The target is a YdhG-like domain-containing protein.

Target sequence: MSAYDQWLAEVPSELKRQKLTEILQWIQRSYPDLTVEIKWKQPMFIDPEGHFIIAFSYSKPNILVAPEGYLIEQFSEKIIAAGYSHGKKLMRIGDNQAVDYDLLSDFIETNLKVRKGTVGFWHKS

Starting minibinder sequence: SMSPREKRERIVTLKRLRAVLKAELDRVIAKGPGTRAEEDHYMDVVFAGPRTQNEIDQLEAELA

The two are predicted to dock like this:
């Protein structure tokens, strides 16, 4: 039983629920050192040093991916090339769009590298 | 640097902010964000929450 099972059960769209389930499970398999917690009603992945790495949520039309704003800025060209839109602090994966797992790896692995050995939950930019 | 009294006053202020952020988060989630502006606001609230809580935790640890 995963920390996010109840959160997933509350997602009203079966399509969103399936896509979110696949993403969250993929992260746990691919990055087993990360822990996942529900914080502020979001599944948030946290590294062994206590750093925020990435969080997920949803809106009516989208899955929302929140890796931190500096990563959105850094990967803006790749986000657009994947066919996604983004704001300052989030990337949007539409209900009809496939999940780009290479891009998710870019977010997670870059944050892990940048944050290694630093103090604090959030990146200081 | 803050005195112990100033730290306690800051904690009260931050706890009030935390309550406002939790209420706003509940309101946003209940509506269900549907526009890009609503999605951006939602993430602003989500990021502000843990930042506020972390400052509370640090000040409380300093006063312990």
């Amino acid at each position: 039983m995963s920390a996010y099972d109840q959160w997933l059960a509350e997602v009203p769209s079966e399509l969103k629920r399936q896509k979110l389930t696949e993403i969250l499970q993929w992260i746990q398999r691919s990055y087993p050192d990360l822990t996942v917690e529900i914080k502020w009603k979001q599944p948030m992945f946290i590294d062994p040093e206590g750093h925020f790495i990435i969080a997920f949520s949803y809106s009516k039309p989208n899955i929302l991916v929140a890796p931190e704003g500096y990563l959105i800025e850094q990967f803006s060209e790749k986000i657009i090339a994947a066919g996604y839109s983004h704001g300052k602090k989030l990337m949007r994966i539409g209900d009809n769009q496939a999940v780009d797992y290479d891009l998710l790896s870019d977010f997670i692995e870059t944050n892990l590298k940048v944050r290694k050995g630093t103090v604090g939950f959030w990146h200081k930019s | 640097s803050m005195s112990p009294r100033e730290k306690r006053e800051r904690i009260v202020t931050l706890k009030r902010l935390r309550a406002v952020l939790k209420a706003e988060l509940d309101r946003v989630i209940a509506k269900g964000p549907g526009t890009r502006a609503e999605e951006d606001h939602y993430m602003d609230v989500v990021f502000a929450g843990p930042r506020t809580q972390n400052e509370i935790d640090q000040l409380e640890a300093e006063l312990a």

All structures and binding outcomes described here are computed rather than measured, so experiments could show something different.

## Step 1: K22D and R36Y

The starting design is the current lead. Its K22, in helix 1, rests on target W40, while its R36, in helix 2, lies against the similarly charged target R92. The pair K22D and R36Y is worth a look, because it is predicted to impair binding.

Y36 hydrogen-bonds to target S85, but D22 hardly reaches W40, and binder L21 loses that contact too. Poorer packing around the tryptophan may outweigh the new bond. Neither mutation is kept.

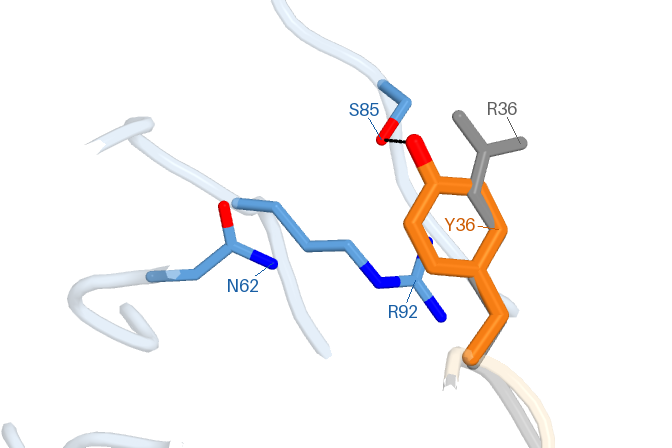
R36Y near target N62, S85 and R92, with the old side chain gray, the new one orange and target residues blue. The close-ups each come from a single predicted structure, whose polar contacts are dashed; the discussion ignores those that don't recur across predictions.

## Step 2: D26A and G49L

Binder D26, in helix 1, forms a salt bridge with target K41, and G49, in helix 2, grazes target W40. Predicted binding after D26A and G49L: reduced.

L49 packs against W40, but binder R18 and L21 no longer do, and A26 loses the bridge. The leucine may merely displace existing packing. The lead is unchanged.

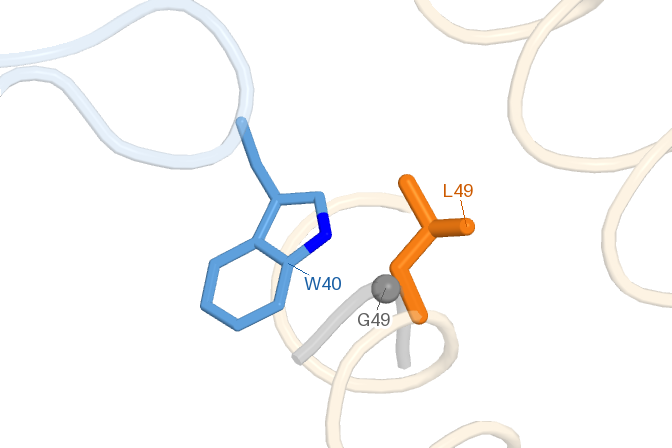
G49L beside target W40.

## Step 3: R36I and E39D

Binder R36 touches target R92. Nearby in helix 2, E39 forms a salt bridge with R92, hydrogen-bonds to target S59 and N62, and packs against target L64. In the model, combining R36I with E39D seems to diminish affinity greatly.

I36 still touches R92. D39 retains the bridge and L64 but loses the hydrogen bonds, probably because aspartate is a methylene too short to reach all these partners. Both are discarded.

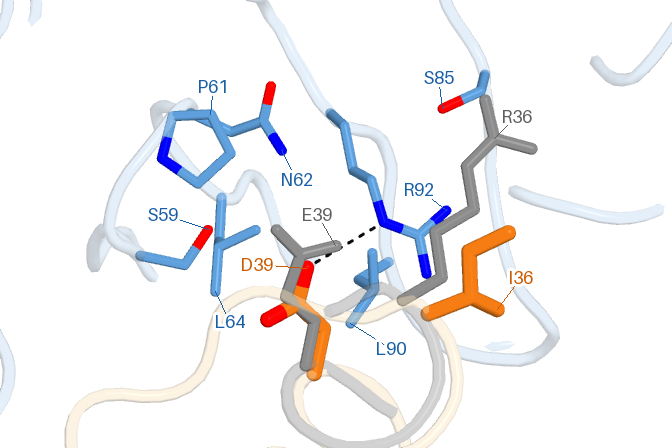
E39D and R36I with target S59, N62, L64 and R92.

## Step 4: K22I and D44E

Binder K22 lies on target W40, and D44, in helix 2, pairs with the charge of target K89. Swap in K22I and D44E, and the design ends up a weaker predicted binder.

I22 still meets W40, and E44 keeps the salt bridge while adding packing. Binder R51 now sits near K89, a possible repulsion, but the contacts offer no clear explanation. The lead stands.

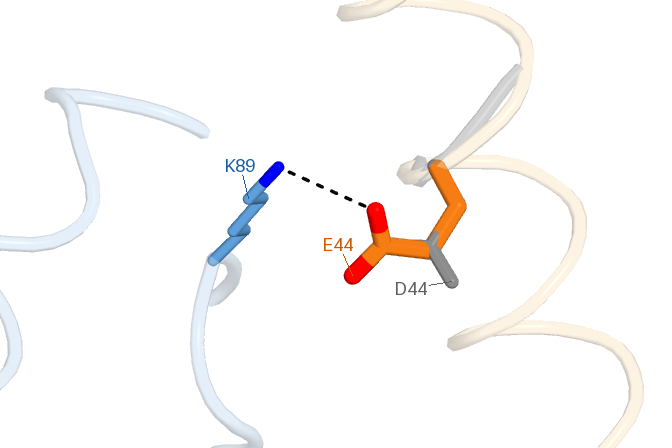
D44E beside target K89.

## Step 5: L25Y and E39Q

Binder L25, in helix 1, packs against target W40 and K41, while E39 links target S59, N62 and R92. L25Y with E39Q: a far worse binder, by prediction.

The model cannot place this variant reliably, so its contacts are unknown. Tyrosine may crowd the leucine's site, and glutamine lacks the charge that complements R92, but their effects cannot be separated. Neither is retained.

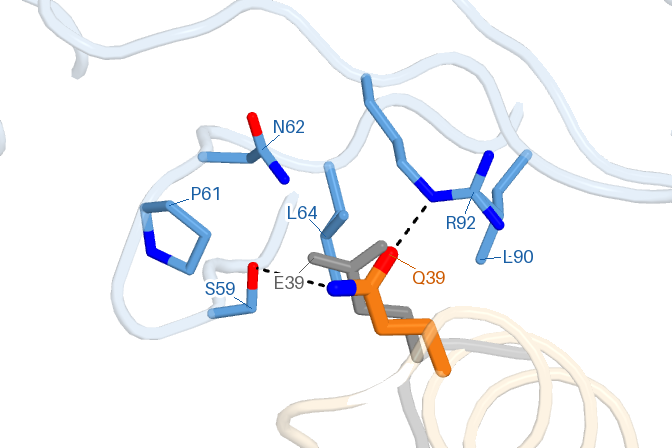
E39Q with target S59, N62, L64 and R92.

## Step 6: E39L and V46K

Binder E39 makes its polar contacts, and V46, further along helix 2, rests against target Q42. Once E39L and V46K are made, the binder is expected to grip the target far more loosely than the current lead does.

No dependable binding arrangement emerges. A leucine side chain can form neither hydrogen bonds nor salt bridges, and lysine puts a long, charged chain where a compact nonpolar one sat. Either could be responsible, and both are dropped.

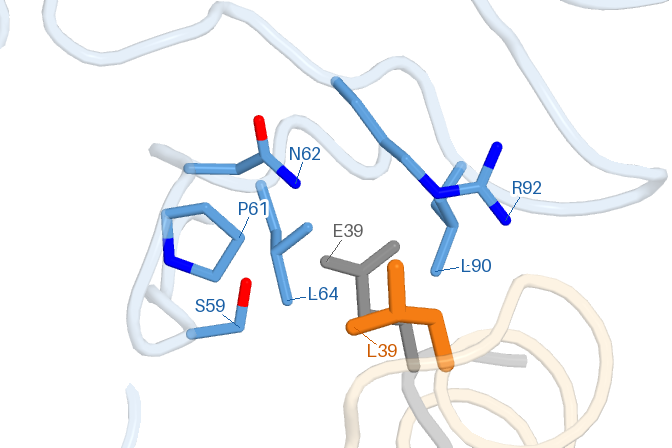
E39L with target S59, N62, L64 and R92.

## Step 7: P50T and Q53D

In helix 2, binder P50 touches target W40, F121 and W122, whereas Q53 has no lasting target contact. The pair P50T and Q53D merits attention, because it improves predicted binding.

T50 packs against target W40, M44 and W122 and hydrogen-bonds to W122. D53 both touches and hydrogen-bonds to W40. Tryptophan offers a polar NH as well as a broad ring, which may explain why small polar residues suit this patch. Removing proline may also ease strain in the helix. Both mutations pass into the current lead.

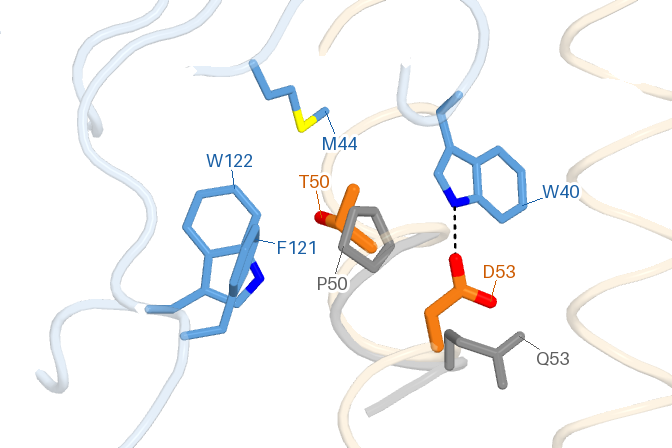
P50T and Q53D among target W40, M44, F121 and W122.

## Step 8: K22Y and F47K

Binder K22 contacts target W40, and F47, in helix 2, lies against target A66, K89 and W122. Computed binding after K22Y and F47K: essentially unchanged.

Y22 covers target K41 as well as W40, while K47 gives up only A66. Both sites may tolerate long side chains, or a gain may offset a loss. The lead stays as it is.

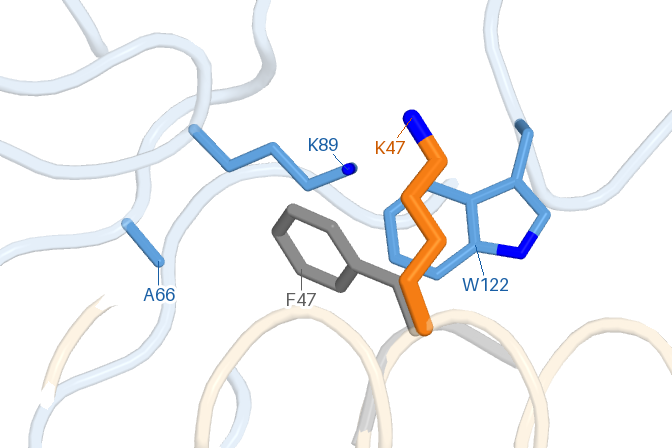
F47K with target A66, K89 and W122.

## Step 9: D26E and E39Q

Binder D26 and E39 form salt bridges with target K41 and R92, respectively. Together, D26E and E39Q appear to lower modelled affinity.

E26 only brushes K41. Q39 hydrogen-bonds to target S59 and R92, but lacks the salt bridge and the bond to target N62. Although each mutation looks conservative, each removes a charge pairing, which plausibly explains the decline. Neither is carried forward.

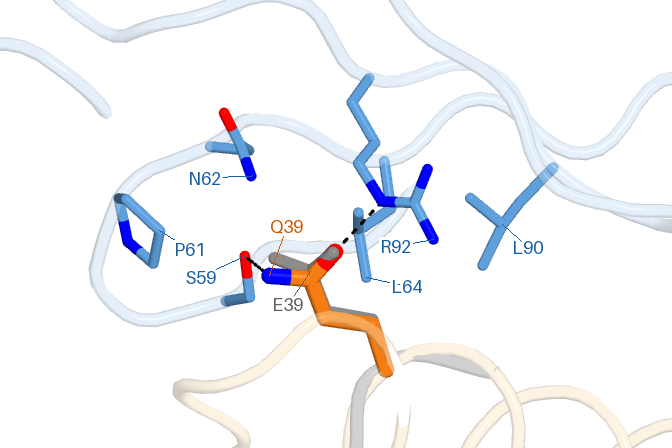
E39Q among target S59, N62, L64 and R92.

## Step 10: P33S and R36L

Binder P33, in the loop between the helices, makes a backbone-to-backbone hydrogen bond with target K60, and R36 adjoins target R92. With P33S and R36L swapped in, the design is predicted to be a much weaker binder.

S33 loses the backbone bond, and L36 lies on target H86, G87 and R92. Binder D40 leaves R92 for target G87 and K88, and E39 loses target N62. Proline's rigidity may help hold this whole region in position. The pair is rejected.

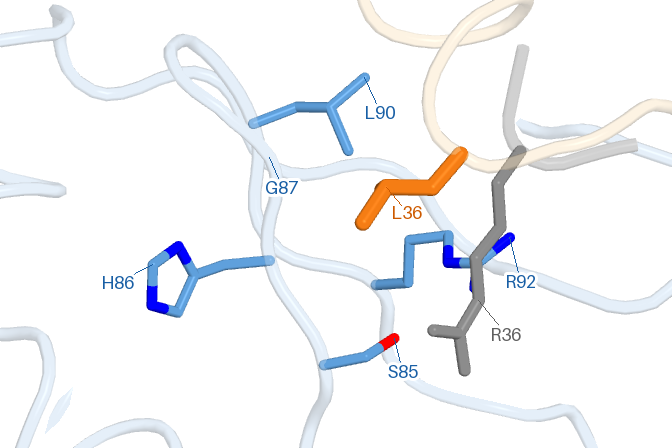
R36L near target H86, G87 and R92.

## Step 11: G34Y and E39H

Binder G34, also in the loop, skims target K60 and P61, while E39 bonds to target S59, N62 and R92. G34Y with E39H: a much poorer predicted binder.

Y34 packs against K60 and P61, and H39 hydrogen-bonds to R92 but not to S59 or N62. The binder also loses the P33 backbone bond and the D40 salt bridge. The bulky rings probably gain their contacts at the expense of precise polar ones. The lead is unchanged.

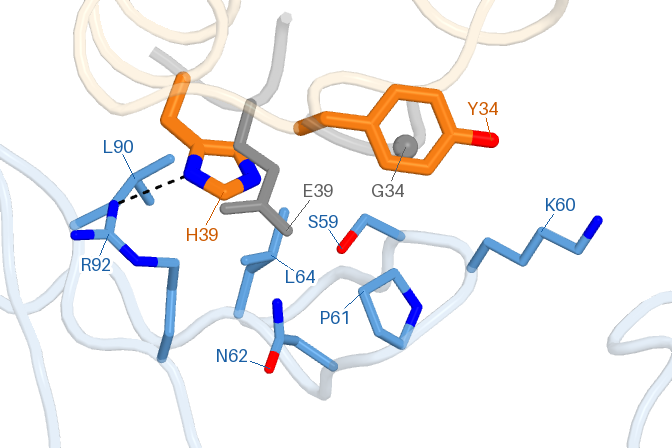
E39H and G34Y with target S59, K60, P61, N62 and R92.

## Step 12: K31A and R36L

Binder K31, at the end of helix 1, scarcely meets target K60, and R36 lies against target R92. Once K31A and R36L are made, the modelled grip is about as tight as the current lead's.

A31 remains peripheral, and L36 packs against R92. Leucine is evidently tolerable here, which points toward P33S as the likelier problem in step 10. Neither mutation is adopted.

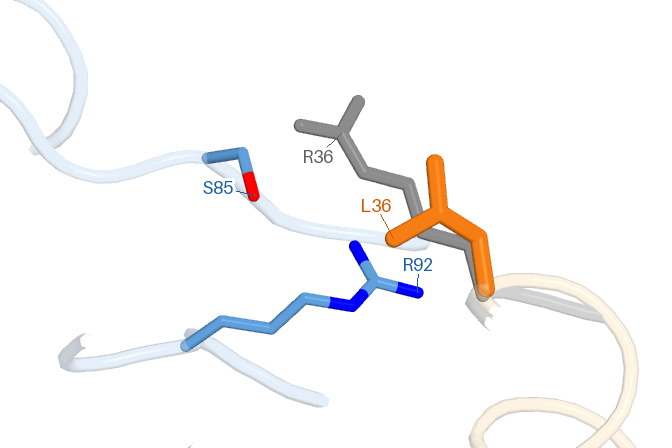
R36L beside target S85 and R92.

## Step 13: R36L and R51K

Binder R36 neighbors target R92, while R51, in helix 2, touches target W122 and lies near the positive target K89. The pair R36L and R51K is instructive, because it hardly moves predicted binding.

L36 keeps the R92 contact, K51 largely withdraws from W122, and binder F47 loses target A66. Any relief from charge repulsion may be small or offset by lost packing. The lead stands.

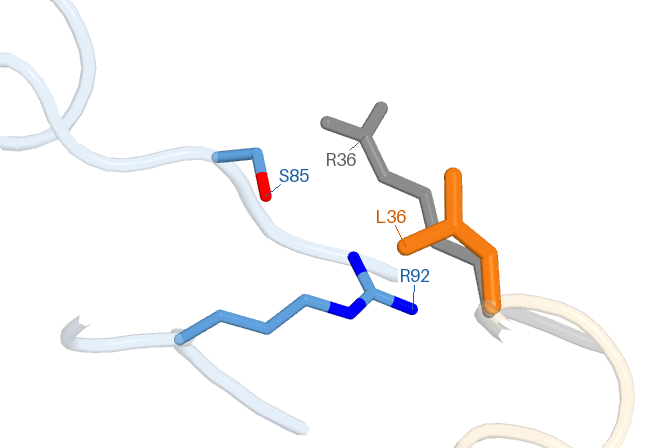
R36L with target S85 and R92.

## Step 14: R36E and Y42L

Binder R36 faces target R92, and Y42, in helix 2, packs against target S57 and L64. Predicted binding after R36E and Y42L: improved.

E36 replaces a like-charge contact with a salt bridge to R92, while L42 touches the target only lightly. Binder P33, F47 and T50 gain packing against target S59, F52 and F121, respectively, although T50 leaves target W40 and M44. Charge complementarity may help, and the smaller leucine may let the helix settle differently. Both mutations join the current lead.

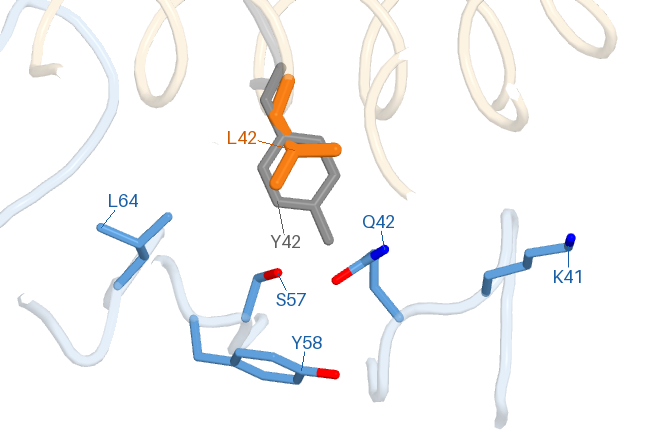
Y42L near target Q42, S57, Y58 and L64.

## Step 15: E36S and R51F

Binder E36 now pairs with target R92, and R51 only grazes target W122. In combination, E36S and R51F seem to leave computed affinity intact.

S36 loses the salt bridge, while F51 packs against W122. The aromatic contact may compensate, or the bridge may contribute little. Neither mutation is kept.

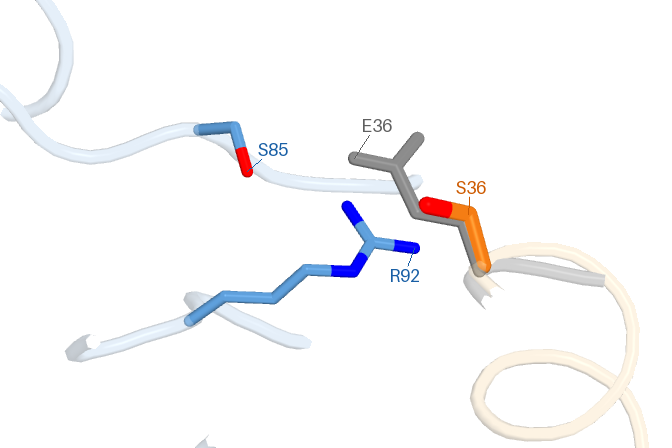
E36S beside target S85 and R92.

## Step 16: K22F and L25S

Binder K22 and L25 both lie on target W40, and L25 also reaches target K41. Swap in K22F and L25S, and the result is a far weaker binder in the model.

Both new residues touch W40, but S25 loses K41, and a hydrogen bond from the backbone of binder G49 to W40 disappears. Since an aromatic residue at 22 is tolerated in step 8, losing the leucine's nonpolar bulk is the likelier cause. Both are discarded.

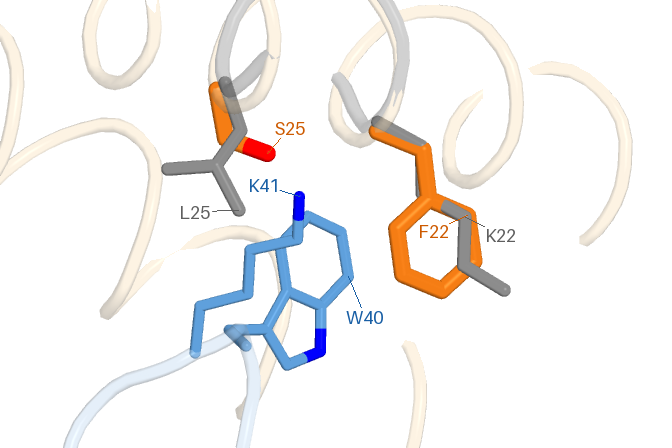
L25S and K22F with target W40 and K41.

## Step 17: E36L and N54T

Binder E36 bridges to target R92, and N54, in helix 2, rests on target F121. E36L with N54T: no appreciable change in predicted binding.

L36 keeps the packing without the charge, and T54 only skims target F121 and W122. This suggests that the salt bridge at 36 is dispensable and should not receive sole credit for step 14. The lead is retained.

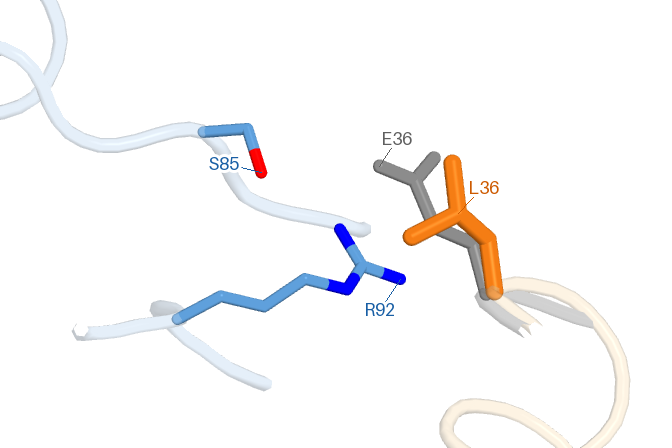
E36L beside target S85 and R92.

## Step 18: L21I and I29G

In helix 1, binder L21 contacts target W40, and I29 contacts target K41. With L21I and I29G in place, the binder is expected to hold the target more loosely than the current lead does.

I21 still meets W40, but G29 makes no lasting contact. Glycine removes the packing against K41 and tends to destabilize helices, making it the more plausible culprit. Neither mutation is kept.

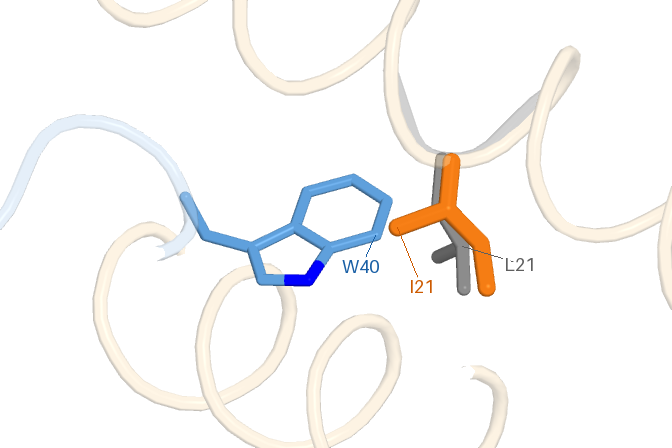
L21I beside target W40.

## The final design and the target's preferences

The best design is the lead from step 14, which carries R36E, Y42L, P50T and Q53D. It is predicted to bind better than the starting design, and its interface is modelled with confidence.

Final sequence: SMSPREKRERIVTLKRLRAVLKAELDRVIAKGPGTEAEEDHLMDVVFAGTRTDNEIDQLEAELA

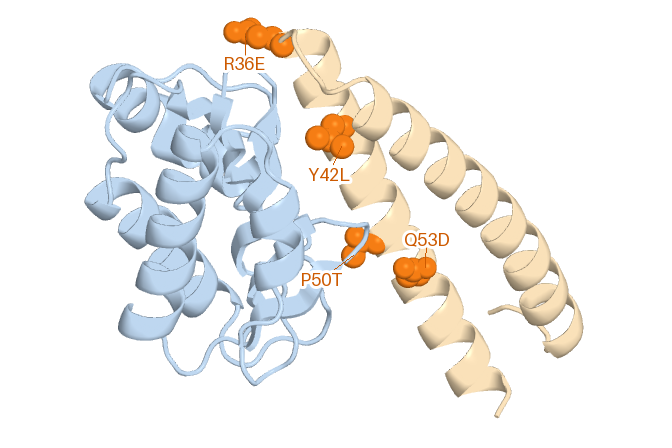
The whole final complex, with the target pale blue, the binder pale orange and side chains that differ from the start as orange spheres.

Because the mutations come in pairs, preferences at single positions remain inferences. The predictions most consistently favor glutamate at binder position 39, where its length and charge suit target S59, N62 and R92. Every variant that replaces it fares worse. They also favor retaining P33 and G34 in the loop that bonds to target K60.

Around target W40 and K41, the predictions favor nonpolar bulk at binder positions 25 and 29, with aspartate at 26. Along helix 2, they favor the small polar pair T50 and D53 against the target's tryptophans, and L42 together with E36. Binder D40 and D44 supply further acidic partners for target R92 and K89, while binder positions 31, 36, 51 and 54 appear more permissive.

The changes to avoid, by these predictions, are those that strip side chains from the contact face of helix 1, add bulk at binder G34 or G49, or gain a new contact by disrupting the polar network around binder E39.